Q: The target is the nucleoside diphosphate kinase regulator from Massilia.

Target sequence: MLPNITVSTLDLNRIDQLLDRLPFAQASTRDALSDELARAAVLEPWDMPPRVVTMNSKVRFRLEDAGGEWCRTLVYPKDVGQDDDTVSILSPVGSALLGLSEGDRVRWERAGGRSIGLEVVEVVYQPERAGQFHL

Starting binder sequence: SLLEGAIAVGSMSHKTDAGETLVVRVYFNAKLGIYVVVIEDEDGNEYIIVIKQEEFPDTVEEYEKLVKEVVPELSDADLKRIGEFVLFIIEPN

All structures and binding effects here are computed by a model rather than measured.

What do the binder mutations V9Y and F88L do in the first round?

A: Together they are predicted to boost binding, and this design becomes the reference, the best so far, on which further mutations build. In the binder's first strand, Y9 keeps valine's backbone hydrogen bond with target S88, while its larger side chain hydrogen-bonds to target Q26 and lies against L90 and S91. In the second helix, L88 stays on target L63 but trades A66 and I116 for F61, W70 and V93. Both plausibly improve hydrophobic packing, though neither can be credited alone.

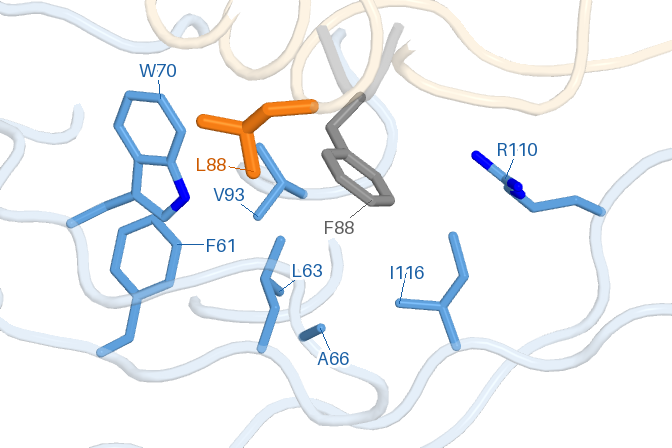
F88L among target F61, L63, W70 and V93, with the old side chain gray, the new one orange and target residues blue. Only one of the repeated predictions is pictured each time, with dashes for its possible hydrogen bonds; some don't hold up in repeat predictions, and the text doesn't count them.

Q: What about S13N, further along the first strand?

A: Predicted affinity is about the same, so the reference stays. A contact with target D84 goes, but the hydrogen bond to target D85 survives, probably because it uses the binder's backbone.

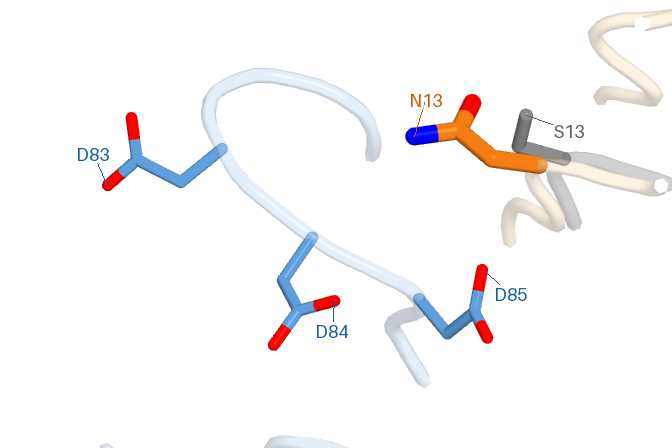
S13N beside target D83, D84 and D85.

Q: And M12W, next door?

A: It is predicted to bind worse and is dropped. Tryptophan rests against target W70, R72 and D85, but binder positions 11 and 12 both lose hydrogen bonds to the backbone of target D84. The bulky ring may gain its packing by disturbing the strand pairing.

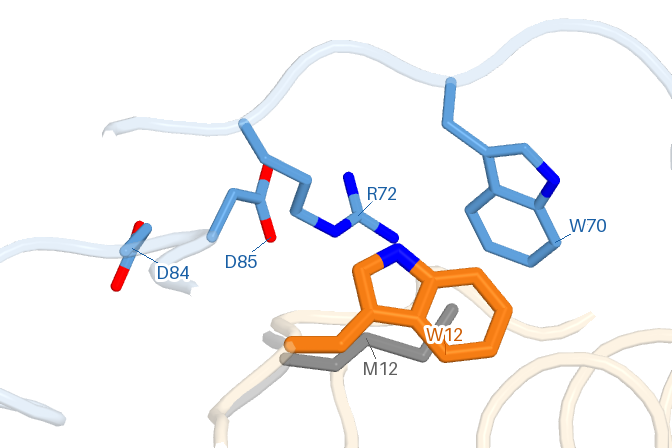
M12W with target W70, R72, D84 and D85.

Q: How does L87F, in the second helix, fare?

A: Predicted affinity is higher, making this the new reference. Leucine already touches target R110; phenylalanine also reaches target I116, and its backbone hydrogen-bonds to R110. Binder D58 gains a salt bridge to that arginine too. The flat ring may help hold the long, flexible arginine where polar partners can meet it.

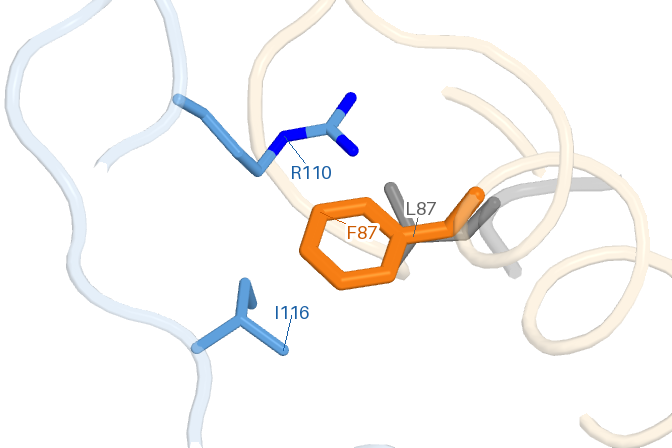
L87F next to target R110 and I116.

Q: What happens with I7H, G10L and S11E together in the first strand?

A: The design is predicted to bind far more weakly and is set aside. In the reference, binder I7 touches target P77 and L90, G10 lightly brushes target V80 and T86 through S88, and S11 hydrogen-bonds to target D84 and T86. The mutant cannot be placed reliably on the target, so its contacts are unknown. Leucine might not fit where glycine sits, but any of the three could be responsible.

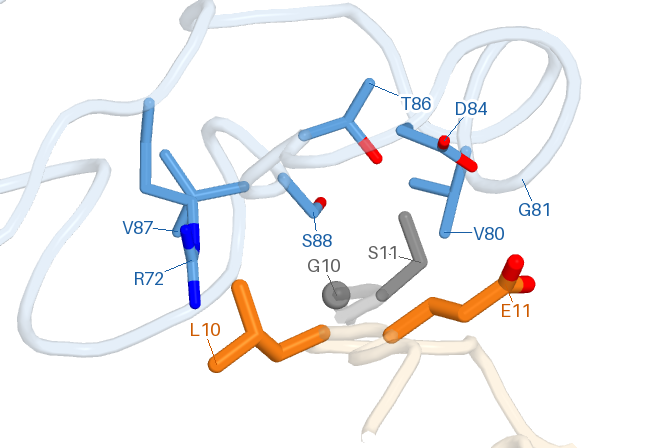
S11E and G10L near target V80, D84, T86, V87 and S88.

Q: What does F85I do in the second helix?

A: It is predicted to be very harmful, so F85 stays. Either residue touches target W70, but with isoleucine, binder R81 loses its hydrogen bond to the backbone of target E69, as does binder S11 with the backbones of target D84 and T86. The aromatic ring may seat the binder in a way that a shorter, branched side chain cannot.

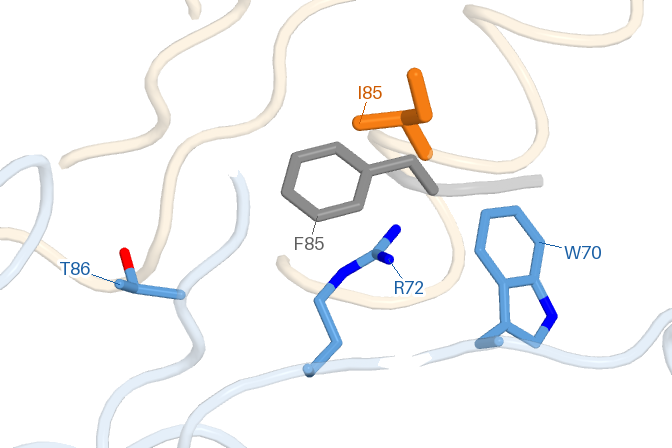
F85I with target W70, R72 and T86.

Q: And R25D, in the second strand?

A: Predicted affinity is lower, and the mutation is dropped. Arginine only grazes target G81, and aspartate has no lasting contact. Binder I7 also leaves target L90, and binder S11 loses hydrogen bonds to the target backbone. One possible cause is repulsion from the acidic target loop carrying D83, D84 and D85.

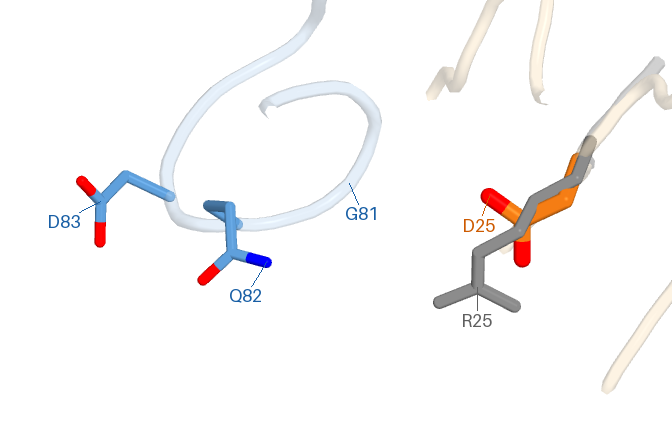
R25D near target G81, Q82 and D83.

Q: What comes of E91P, in the loop after the second helix?

A: This design is predicted to bind more tightly and becomes the reference. Proline touches target P92, just as glutamate does. Elsewhere, binder S11, F28 and D58 gain contacts with target D84, A25 and A111 respectively, while binder I7 and L88 lose some packing. Proline restricts the backbone, so it may steady the loop in a useful shape.

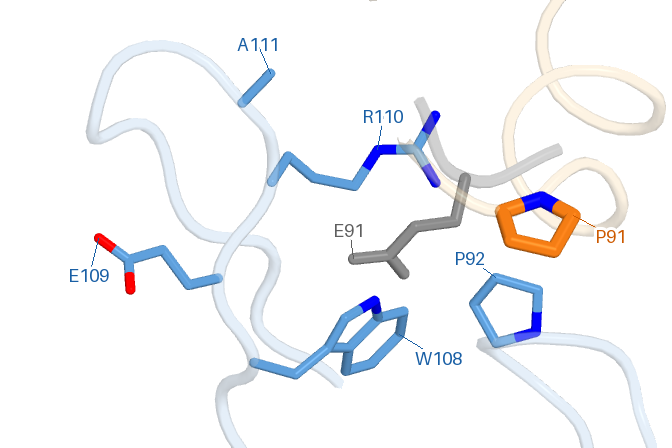
E91P beside target P92, R110 and A111.

Q: How about E84T, in the second helix?

A: It is predicted to be harmless, with no gain, so the reference stands. Glutamate touches target L63 and W70 and hydrogen-bonds to W70 and the G68 backbone. Threonine keeps only the W70 packing, which suggests that those hydrogen bonds add little overall.

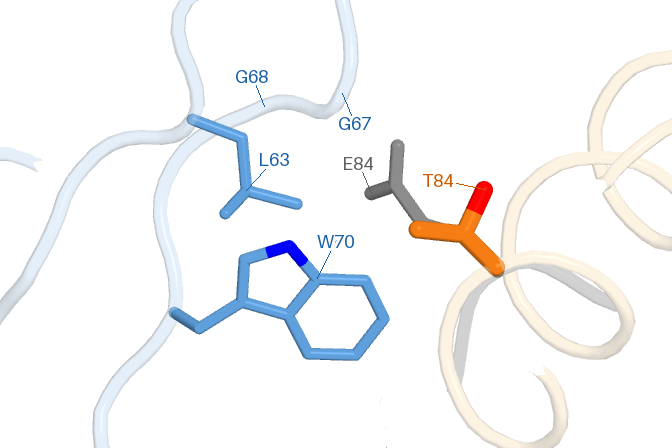
E84T with target L63, G68 and W70.

Q: And E84Y at the same position?

A: Predicted affinity is again essentially unchanged, and E84 stays. Tyrosine lies against target L63, G67 and W70 without glutamate's hydrogen bonds. The position seems to accept quite different sizes and chemistries.

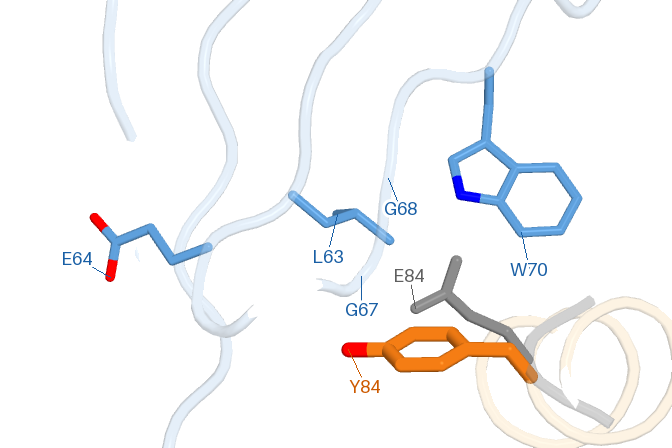
E84Y with target L63, G67 and W70.

Q: What is the result of pairing S11T with the loop mutation D58M?

A: The pair is predicted to diminish binding greatly and is discarded. Methionine gives up aspartate's salt bridge with target R110 and its contacts with target A111. Threonine keeps the backbone pairing with target T86 but redirects its side-chain hydrogen bonding from target D84 and T86 to G81, and binder M12 loses its backbone bond with target D84. Losing the charge pair is a plausible cost, though the effects cannot be separated.

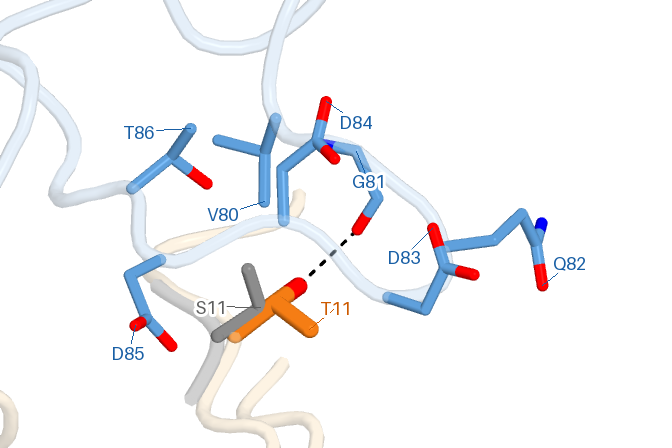
S11T among target G81, D83, D84 and T86.

Q: What about A8L, F28V and I89W in one round?

A: Predicted affinity is far lower, so none is kept. In the first strand, L8 still touches target V80. In the second, V28 loses most of phenylalanine's contact with target A25 and Q26. In the second helix, W89 adds target W70 and R72 to isoleucine's V87 and S91. Binder S11 loses its backbone pairing with target T86, so added bulk may be prising the strands apart.

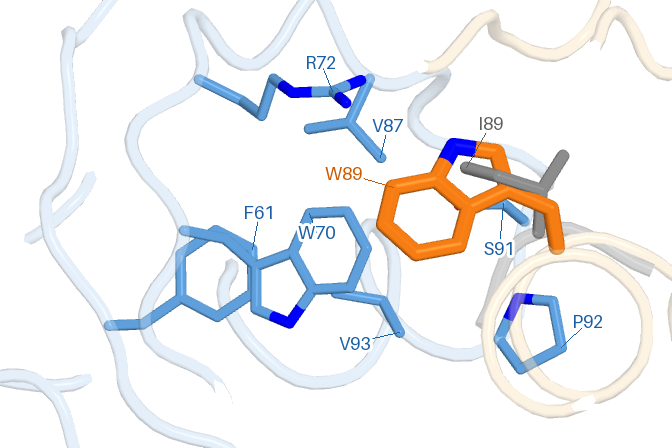
I89W among target W70, R72, V87 and S91.

Q: How does R81D, in the second helix, turn out?

A: It is predicted to bind worse, and R81 remains. Arginine hydrogen-bonds to the backbone of target E69 and lies along target W70, which aspartate scarcely reaches. Binder E84, F85 and L88 lose contacts with that tryptophan too. A short, charged side chain probably covers the ring poorly.

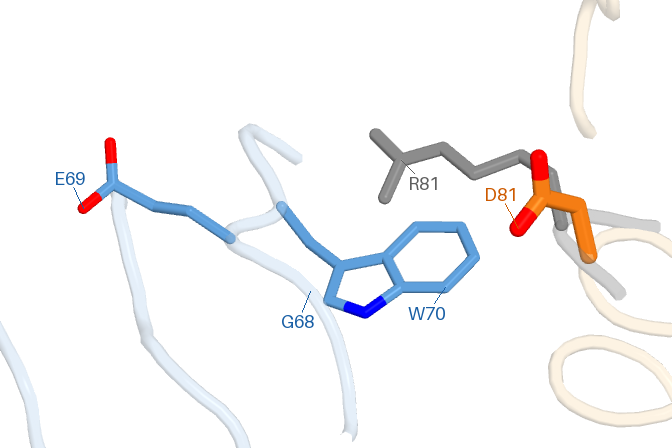
R81D near target G68, E69 and W70.

Q: And the combination of S11Y, T59W and R81L?

A: It is predicted to bind about equally well, leaving the reference in place. Binder Y11 loses serine's side-chain hydrogen bonds but still pairs with the backbone of target T86. In a loop, W59 meets target R110, R114 and I116, whereas threonine only skims R114. Binder L81 keeps target W70 without the bond to E69, and binder D58 loses its salt bridge. New packing may be offsetting lost polar contacts.

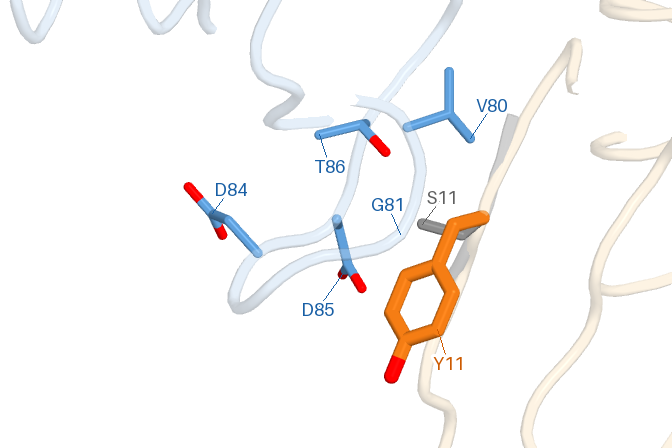
S11Y beside target G81, D84 and T86.

Q: What does A8V do by itself?

A: It is predicted to bind much more weakly and is dropped. Valine touches target V80 as alanine does, but binder S11 loses a hydrogen bond to target T86, and binder M12 leaves target W70. There appears to be room for only a small residue here, which also fits the round containing A8L.

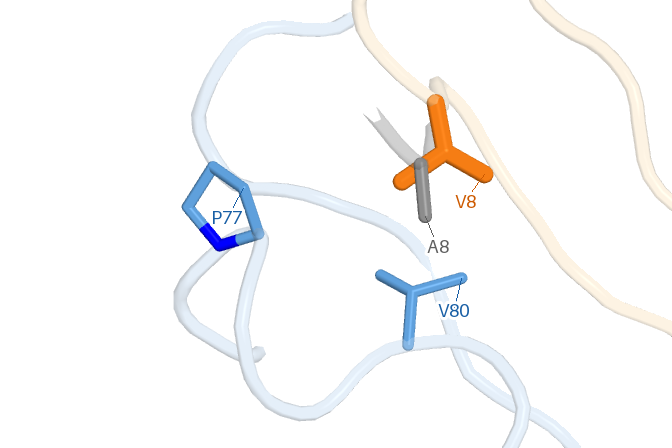
A8V next to target P77 and V80.

Q: What happens when F56I, E84T and F87L come together?

A: They are predicted to be helpful, and all three enter the reference. Loop residue I56, like phenylalanine, only grazes target R110. Binder T84 keeps just the packing against target W70, and the restored L87 retains phenylalanine's contacts with target R110 and I116. Nearby, binder P57 gains a backbone hydrogen bond to target R110, while binder D58 and T59 settle against target R110 and R114 respectively.

Since E84T alone is neutral and L87F is favored earlier, the gain may come from the loop adjusting to this combination. No variant isolates F56I.

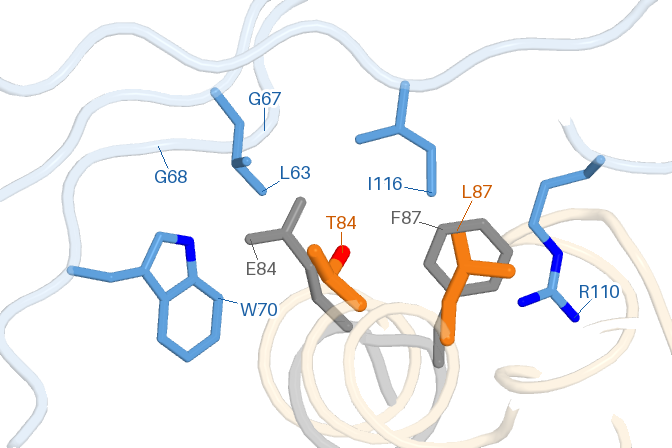
E84T and F87L with target L63, W70, R110 and I116.

Q: How about S11V with V67I?

A: Predicted affinity hardly moves, and neither is carried forward. Valine loses serine's hydrogen bonds to the backbones of target G81 and D83, but touches target D84 and preserves the pairing with T86. Serine's hydroxyl therefore seems dispensable here. Binder position 67, in the first helix, makes no lasting target contact either way.

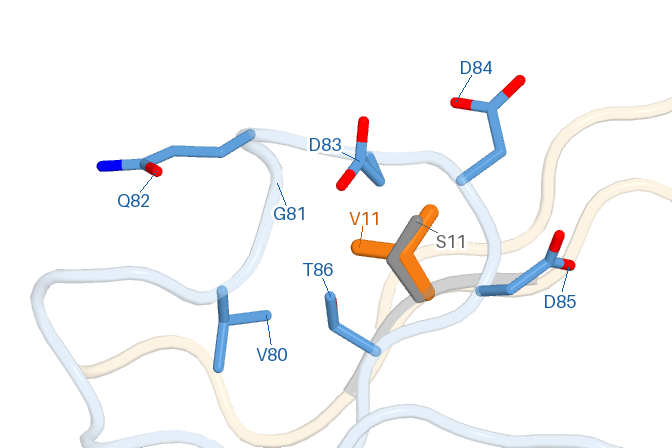
S11V among target G81, D83, D84 and T86.

Q: And S13A, I51V and K80E?

A: They are predicted to be harmless but no improvement, so the reference holds. Binder A13 keeps the backbone hydrogen bond to target D85, and position 51, in the fourth strand, has no stable target contact before or after. In the second helix, E80 loses lysine's hydrogen bond to the backbone of target A66, apparently at little cost.

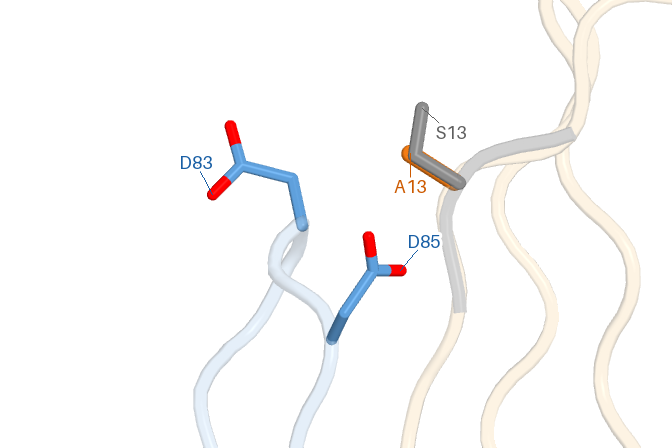
S13A near target D83 and D85.

Q: What does D58N do?

A: It is predicted to bind about as tightly, and D58 stays. Asparagine still rests against target R110 and A111, with a hydrogen bond to R110 replacing the salt bridge. A polar partner for the arginine seems sufficient, even without a charge.

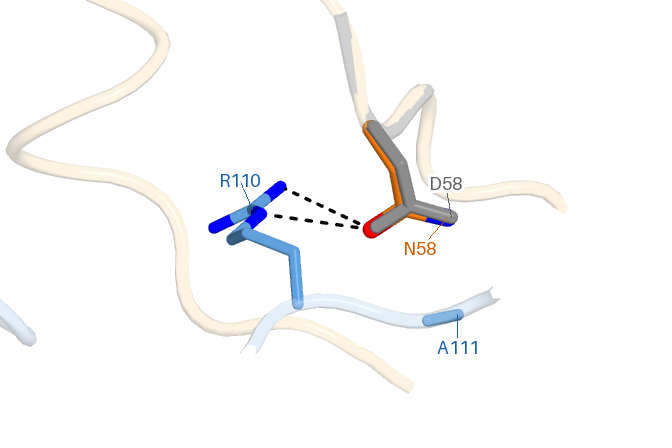
D58N beside target R110 and A111.

Q: Which design is best overall?

A: The reference carrying V9Y, F56I, E84T, F88L and E91P, with position 87 back at leucine. It is predicted to bind far better than the start, and its interface is modelled with confidence.

Final binder sequence: SLLEGAIAYGSMSHKTDAGETLVVRVYFNAKLGIYVVVIEDEDGNEYIIVIKQEEIPDTVEEYEKLVKEVVPELSDADLKRIGTFVLLIIPPN

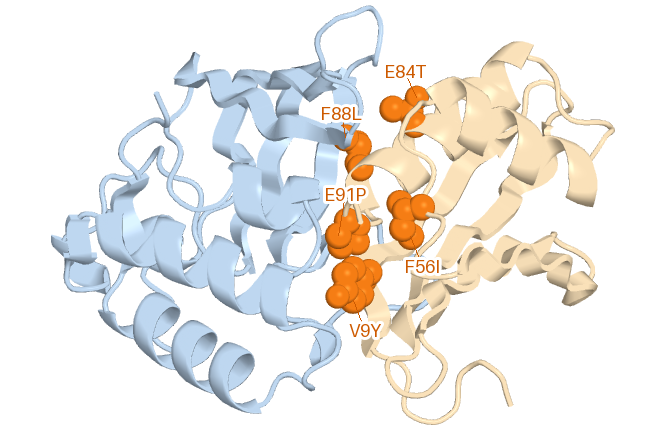
The whole final complex, with the target pale blue, the binder pale orange and side chains that differ from the start as orange spheres.

Q: So what does this target want from a binder?

A: The predictions favor a first strand whose backbone pairs with target S88 and T86 through binder positions 9 and 11. They favor a small alanine at 8 and, as part of a double mutation, tyrosine at 9. Position 13 is tolerant, and 11 accepts valine or tyrosine in some combinations.

In the binder's second helix, they favor aromatic F85 and a side chain at 81 long enough to cover target W70, with hydrophobic residues at 87 to 89 against target I116, L63, V93 and V87. Binder position 84 can vary. In the loops, they favor proline at 91 and aspartate or asparagine at 58, facing target R110.

They disfavor extra bulk at binder positions 8 and 12, isoleucine at 85, and aspartate at 25 or 81. Added side-chain contacts seem a poor trade when the backbone pairing with target T86 is lost.